Q: How does a small helical binder grip a surface that mixes acidic side chains, exposed backbone and hydrophobic patches, when every polar group it buries must give up water? The target is a Leptospira protein containing a HicB-like antitoxin domain.

Target sequence: MISYPAILTEDKNEGGYTVEFPDLPGCITEGDTLEEALAFAKDALLLYLESIDSRKIKIPRPSERKGKNVFQIRPERKSGLRFS

Starting minibinder: MTEEEKEKLIRAKLNAIYEEYKEAVQSGRAKEKYDYLKEKFEEILALAEDLENGKRIYRQVRAALKQLEELVQ

The two are predicted to dock like this:
């Protein structure tokens, strides 16, 4: 299963983490803890990829990114996405 | 309106504006579309604040709005 690198940046002023996907322009979210930010990143990634797929645009390939603030996020479902 | 109906409405609005945002970013037109995109993101923020369990969407849209502000500076 394909995964995308996500870059998490700690917000020193408000706390929490901002999540960006360098390979996916505009795919961004945030969370109050590392765990919340990663969970919300998965939802944002799925929504982004569903939008691309519905428009029949070629899905960008993941790049190779390394770092302590880099996390691999895997999309698990492409349609029927439910959020809560 | 039930919470489920609120979620479906917000999801539809988010999907639509996210499409426009992605296209503006990819085409280099975020600055051109700034006022429109900001207004739409702020509308969704307000709706998400009124939604039970809406934090996931609120944080996504707030992050996107912050990114928009950085792109147009």
């Amino acid at each position: 299963m394909i995964s995308y690198p996500a870059i998490l940046t700690e917000d020193k002023n408000e706390g929490g983490y901002t999540v960006e996907f360098p390979d996916l322009p505009g795919c961004i979210t945030e969370g109050d803890t590392l765990e919340e930010a990663l969970a919300f990143a998965k939802d944002a990634l799925l929504l982004y990829l569903e939008s691309i797929d519905s428009r029949k645009i070629k899905i960008p390939r993941p790049s190779e990114r390394k770092g302590k603030n880099v996390f691999q996020i895997r999309p698990e479902r492409k349609s029927g996405l439910r959020f809560s | 309106m039930t919470e489920e109906e609120k979620e479906k409405l917000i999801r539809a609005k988010l999907n639509a504006i996210y499409e426009e945002y992605k296209e503006a970013v990819q085409s280099g037109r975020a600055k051109e579309k700034y006022d429109y995109l900001k207004e739409k993101f702020e509308e969704i923020l307000a709706l998400a604040e009124d939604l039970e369990n809406g934090k996931r969407i609120y944080r996504q849209v707030r992050a996107a709005l912050k990114q928009l502000e950085e792109l147009v500076q």

A: The starting design approaches with helices 1 and 3, and each variant is compared with the incumbent, the best design so far. Every structure and binding effect here is computed rather than measured.

Q: Is the Q67A variant worse at binding than the starting design?

A: Yes, it is predicted to be far worse. In helix 3, Q67 rests against target I28, and with alanine no reliable binding arrangement emerges. A methyl group probably cannot reach far enough to keep that contact.

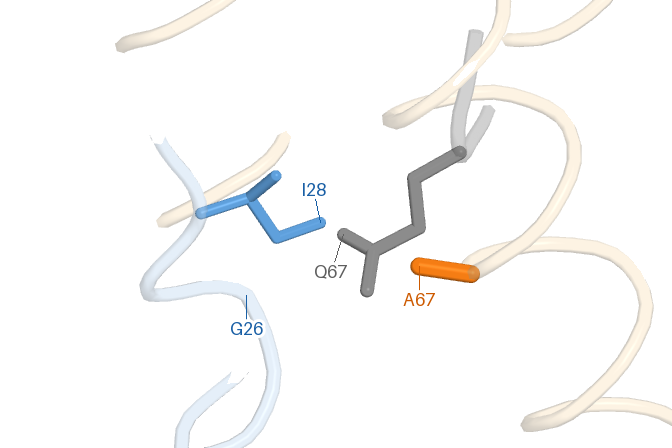
Q67A is shown with the old side chain in gray, the new one in orange, and target G26 and I28 in blue. These views use one predicted model apiece and draw its polar contacts as dashes; the text goes by what most predictions agree on, which may be fewer bonds.

Q: Does the variant with E7D and E19L lose affinity?

A: Yes, predicted affinity is lost. Both swaps sit in helix 1, where E7 has no lasting contact, while E19 hydrogen-bonds to target S51 and forms a salt bridge with target R55. Leucine can do neither, a plausible cause, but the variant's placement is uncertain and neither swap is isolated.

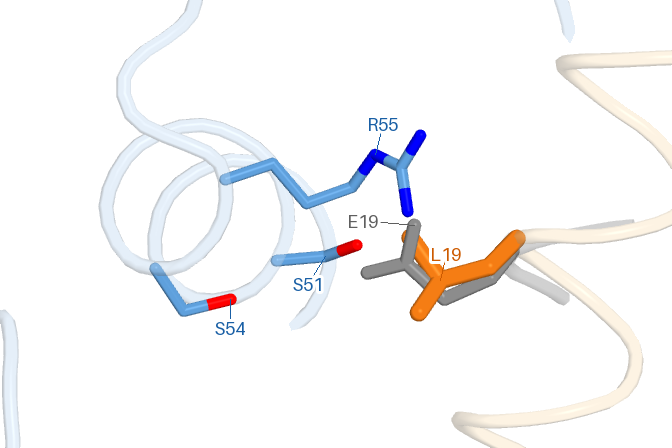
E19L is overlaid beside target S51, S54 and R55.

Q: What is your best estimate: does Q60R strengthen, weaken or preserve binding?

A: Weakens, by this estimate. Q60, in helix 3, hydrogen-bonds to the backbone of target T29 and lies against target T29 and A44. The arginine variant finds no convincing fit, perhaps because a long, charged side chain is hard to accommodate there.

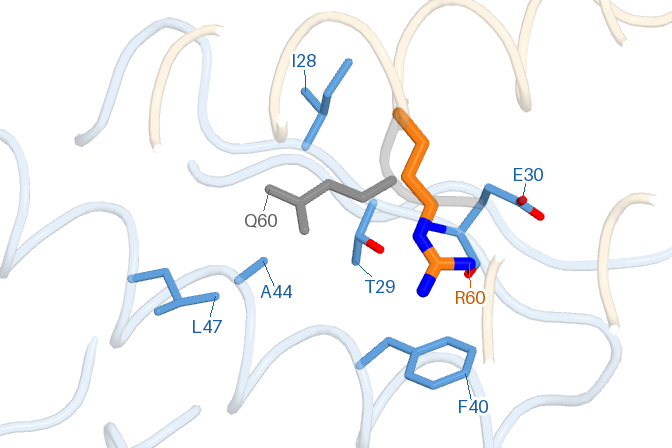
Q60R is shown among target I28, T29, E30, F40 and A44.

Q: What happens to binding if we go with Y18M and V25I?

A: It improves greatly in the prediction, making this the incumbent. In helix 1, Y18 leans on target G26, whereas M18 only grazes target G26 and I28. I25 reaches target P25, where valine had no steady partner. That hydrophobic contact may help, but the swaps share the credit. Helix 3 also changes partners: binder R56 leaves target D43, and binder Q60 stops resting on target T29 and A44.

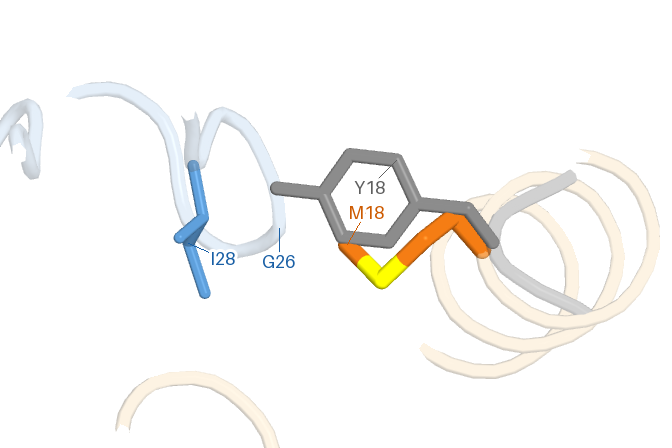
Y18M is overlaid beside target G26 and I28.

Q: How would you describe the impact of I25F with R56K?

A: Negative, most likely, as modelled. F25 still meets target P25. In helix 3, R56 lies against target E30 and D32 and pairs with E30, while K56 forms salt bridges with target E30, D32 and E36. The contacts don't readily explain the decline, though binder E70 now sits near target E20, a possible repulsion.

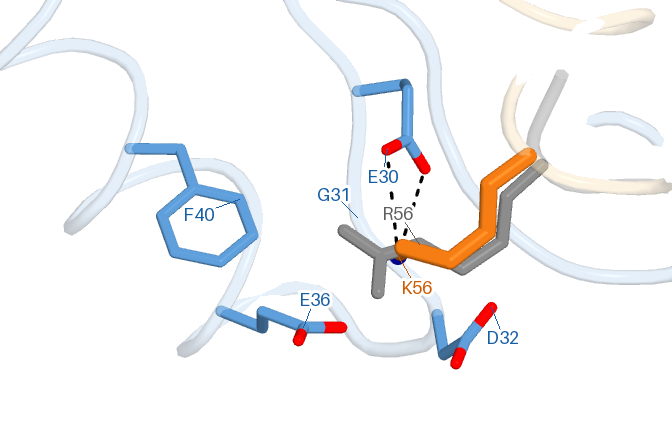
R56K is shown with target E30, D32 and E36.

Q: Should I expect E19D with A63P to leave binding intact, or change it?

A: Expect a large change for the worse. E19 only brushes target R55 and S84, A63 sits against target T18, and the variant cannot be placed reliably. Proline lacks the backbone hydrogen a helix needs, so disruption of helix 3 is a reasonable suspect, though E19D may contribute.

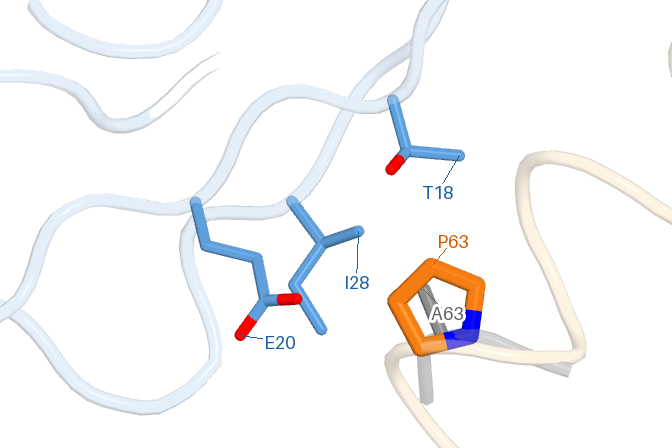
A63P is overlaid beside target T18, E20 and I28.

Q: Is the variant with Y21F and R59E worse at binding than the incumbent?

A: Yes, far worse by prediction, with no dependable bound arrangement. Y21, in helix 1, covers target G26. R59, in helix 3, hydrogen-bonds to the backbone of target G15 and G31 and pairs with target E30 and D32. Glutamate would probably be repelled there, although the loss of tyrosine's hydroxyl could also matter.

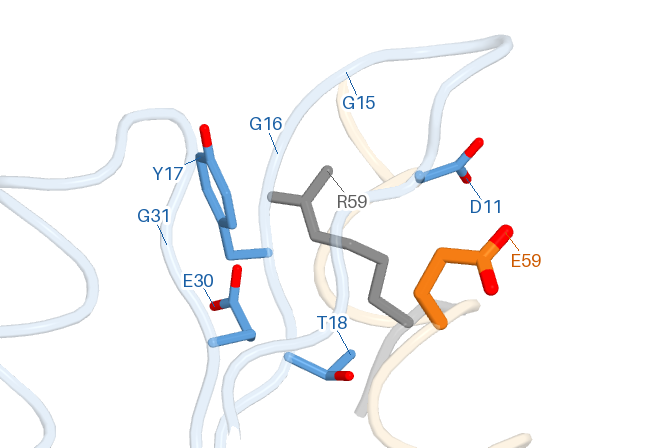
R59E is overlaid among target G15, T18, E30 and G31.

Q: Does the K55H variant lose affinity?

A: No, computed affinity is about the same. In helix 3, K55 only skims target E14 and D32, while H55 hydrogen-bonds to target D32. The new bond brings no clear advantage, and the incumbent keeps lysine.

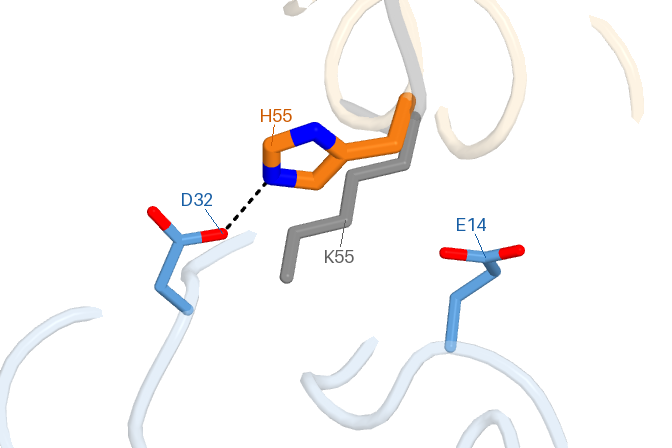
K55H is shown with target E14 and D32.

Q: Would you estimate that Q26E with Q60W strengthens, weakens or preserves binding?

A: Weakens, by this estimate. In helix 1, Q26E turns a hydrogen bond with target R55 into a salt bridge but loses contact with target I52. Q60W trades a hydrogen bond to the backbone of target I28 for packing against that residue. Binder E23 also loses its salt bridge to target R55, so the losses may outweigh the gains.

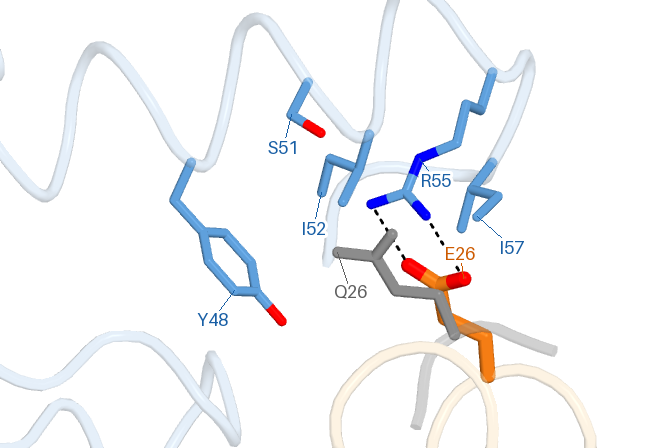
Q26E is shown with target I52, R55 and I57.

Q: What happens to binding with R11Y and A63K?

A: Predicted binding improves greatly, and both swaps enter the incumbent. In helix 1, R11 gives up a salt bridge with target E30, and Y11 has no steady partner. Where A63 touched only target T18, K63 lies along target T18 and I28 and pairs with target E20. Lysine's hydrocarbon stem and charged tip seem well matched to that spot. Binder R56 also gains salt bridges to target D32 and E36, and either swap could contribute.

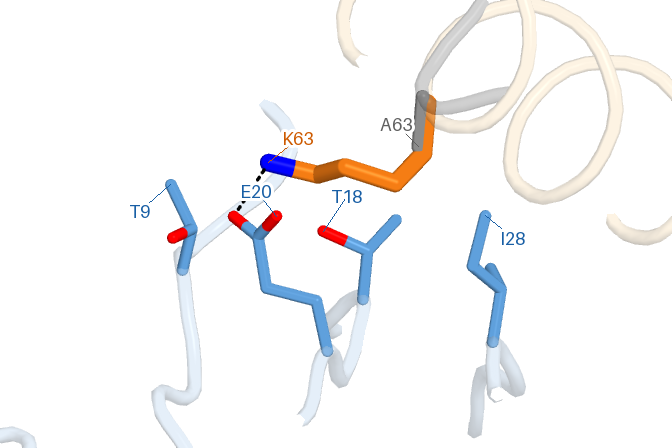
A63K is shown with target T9, T18, E20 and I28.

Q: How would you describe the impact of Y21W with R62K?

A: Strongly negative, according to the prediction. Y21 rests on target G26, R62 in helix 3 pairs with target E14, and the variant has no well-defined placement. Tryptophan may be too bulky or lysine too short, but the two effects cannot be separated.

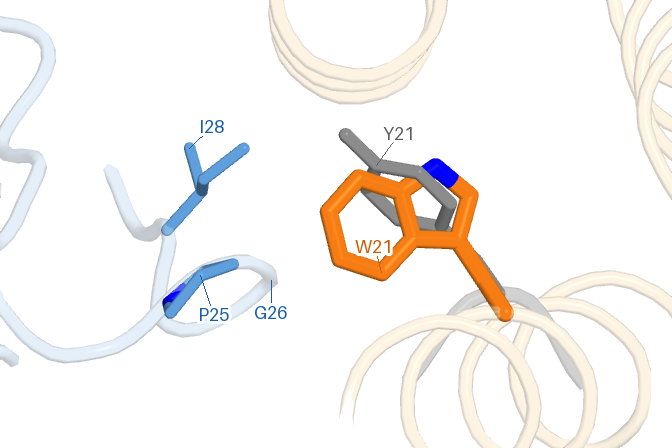
Y21W is shown with target P25, G26 and I28.

Q: Should I expect Q60F to leave binding intact, or change it?

A: Expect a change for the better, so F60 joins the incumbent. Glutamine's hydrogen bond to the backbone of target I28 gives way to a ring nestled among target I28, T29, E30, F83 and S84. Binder Y11 now meets target R82 and F83, and binder L14 also meets target F83, suggesting a shared hydrophobic cluster. The earlier tryptophan may have been too large, but it came with another swap and lacked Y11 as a neighbor.

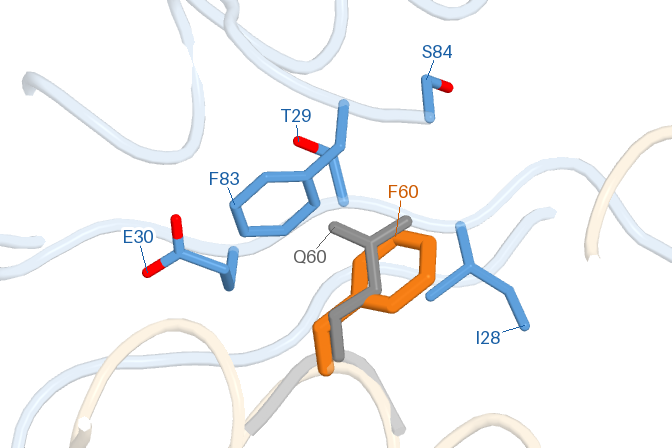
Q60F is shown among target I28, T29, E30, F83 and S84.

Q: Is the R59A variant worse at binding than the incumbent?

A: Yes, it is computed to be far worse, with no trustworthy fit. Alanine cannot make R59's salt bridges to target E30 and D32 or its hydrogen bonds to the backbone of target G15 and G31. This lone swap suggests that the arginine is an anchor, since removing it is costly even without reversing the charge.

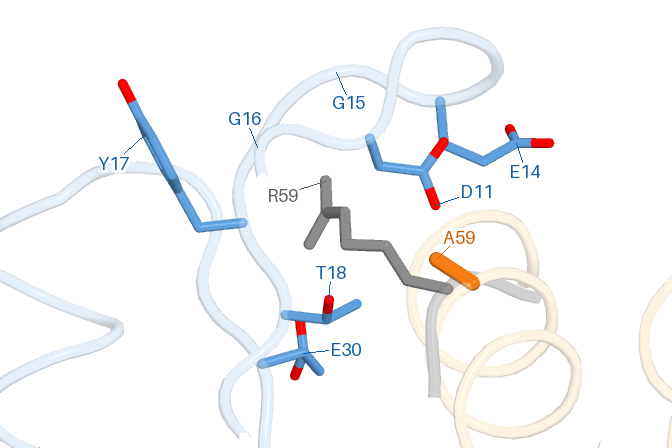
R59A is overlaid among target D11, G15, G16, T18 and E30.

Q: Does the R56H variant lose affinity?

A: Yes, much of the predicted affinity is lost. R56 forms salt bridges with target E30, D32 and E36, whereas H56 merely touches target T29 and E30, and the binder sits differently. Histidine, shorter and mostly neutral, probably cannot satisfy this acidic patch.

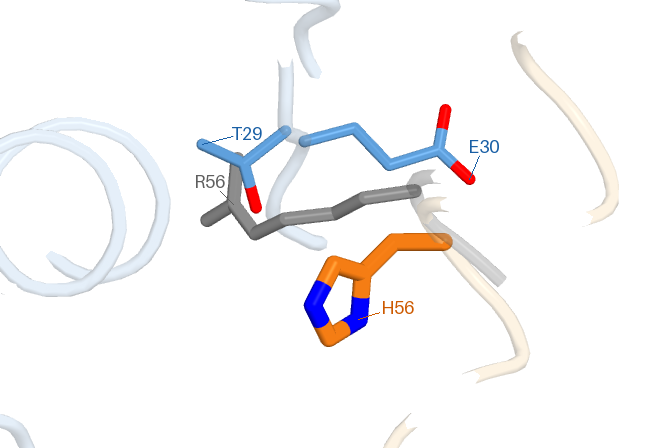
R56H is overlaid beside target T29 and E30.

Q: And your best estimate for R56S?

A: It weakens binding sharply, by this estimate. Serine likewise contacts target T29 and E30 from a shifted position, without arginine's salt bridges. Since a small side chain fares poorly too, missing charge and reach explain these results better than crowding does.

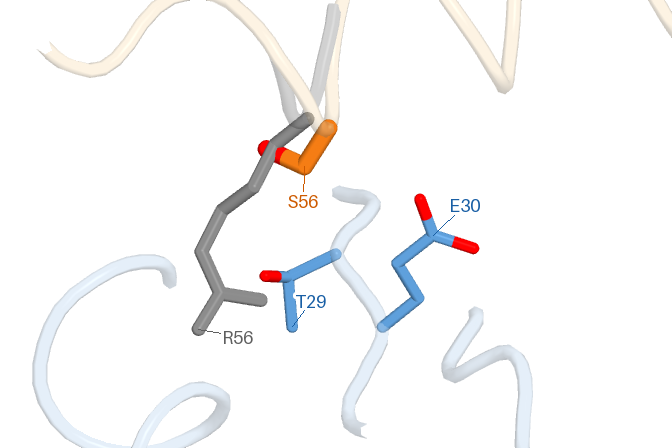
R56S is overlaid beside target T29 and E30.

Q: What happens if we go with E19V and R62L?

A: Modelled binding gets much weaker. The incumbent pairs E19 with target R55 and R62 with target E14. In the variant the binder repositions, with V19 against target P25 and L62 lacking a steady partner. Removing charge pairs from both helices may loosen their alignment, though each swap's share is unknown.

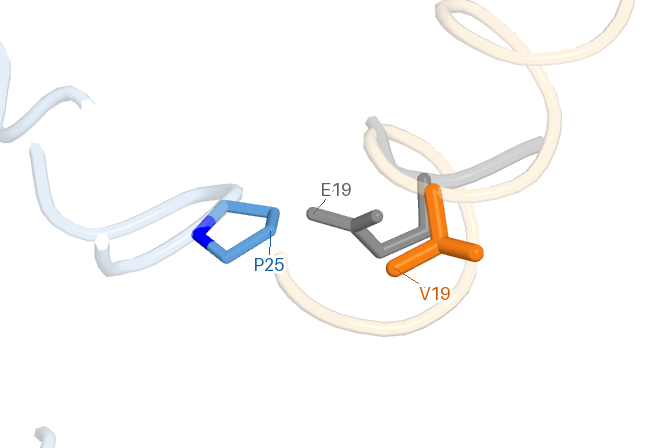
E19V is overlaid beside target P25.

Q: How would you describe the impact of L14Q with R56I?

A: Very negative, most likely, and no clear bound arrangement is predicted. L14, in helix 1, offers target F83 a hydrophobic surface that glutamine would make polar. Isoleucine cannot replace R56's salt bridges, and the single swaps at that position suggest this loss could be enough.

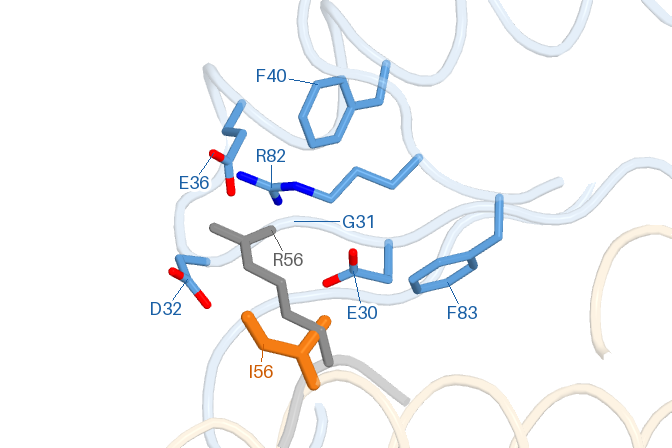
R56I is overlaid among target E30, D32, E36, R82 and F83.

Q: Should I expect K63S to leave binding intact, or change it?

A: Expect it to become far worse. K63 stretches across target T18 and I28 to target E20, while the serine variant never settles convincingly on the target. Serine lacks both length and charge, which supports a role for lysine in the earlier paired gain.

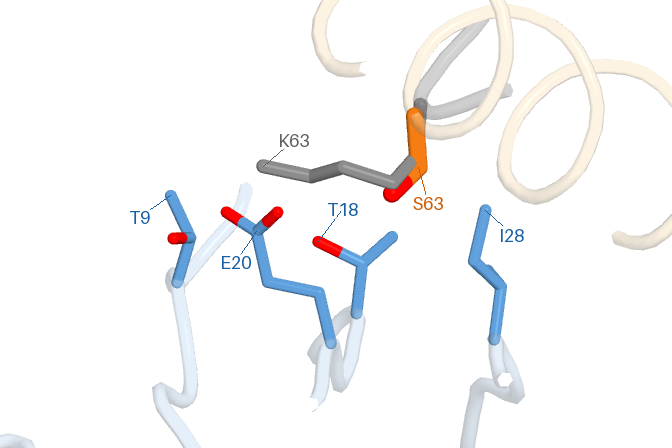
K63S is shown with target T9, T18, E20 and I28.

Q: Is the F60G variant worse at binding than the incumbent?

A: Yes, far worse in the prediction. F60 fills the space between the target's I28 to E30 strand and its F83 and S84. G60 scarcely reaches target I28 and E30, and the binder shifts. Glycine probably empties the hydrophobic cluster and may also loosen helix 3.

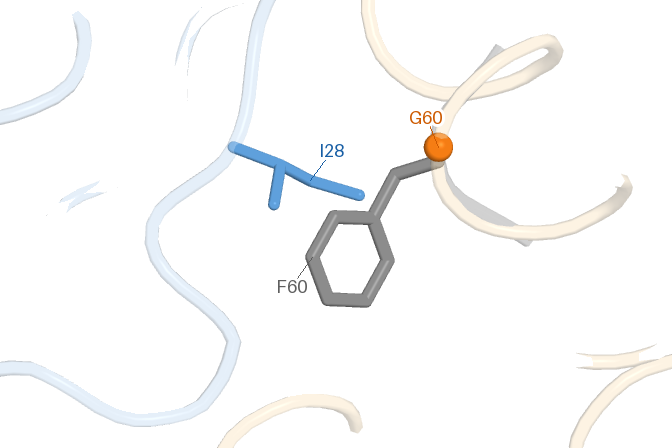
F60G is overlaid beside target I28.

Q: Which design comes out best overall?

A: The one carrying R11Y, Y18M, V25I, Q60F and A63K. It is predicted to bind far better than the start, with a confidently modelled interface.

Its sequence is: MTEEEKEKLIYAKLNAIMEEYKEAIQSGRAKEKYDYLKEKFEEILALAEDLENGKRIYRFVRKALKQLEELVQ

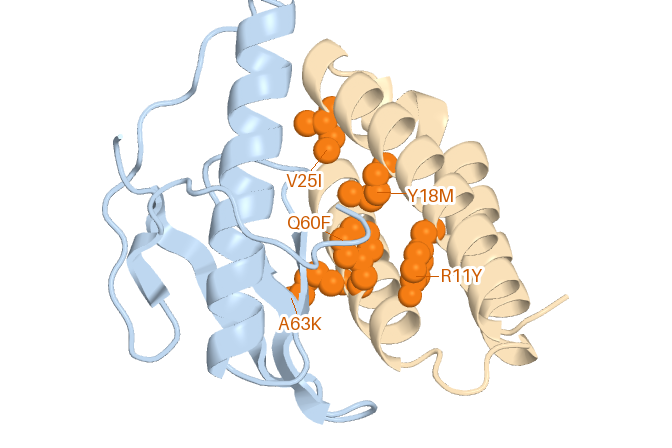
The whole complex shows the target in pale blue and the binder in pale orange, with side chains that differ from the start as orange spheres.

Q: So what does this target want from a binder?

A: The predictions favor long, positive side chains on helix 3: R56 for target E30, D32 and E36, R59 for target E30, D32 and nearby backbone, and K63 for target E20. Among them they favor phenylalanine at binder position 60, between target I28 and F83, and farther along Q67, which meets target I28 and the backbone of target G26. Binder position 55 accepts lysine or histidine.

Helix 1 adds packing, with Y11 and L14 on target F83, M18 on target S84, Y21 on target G26 and I25 on target P25. These preferences are less certain because they come from paired swaps, as do those for binder E19 opposite target R55 and binder R62 opposite target E14.

The predictions argue against shortening or neutralizing binder R56, R59 or K63, against glycine or arginine at position 60, against alanine at 67, and probably against proline within helix 3.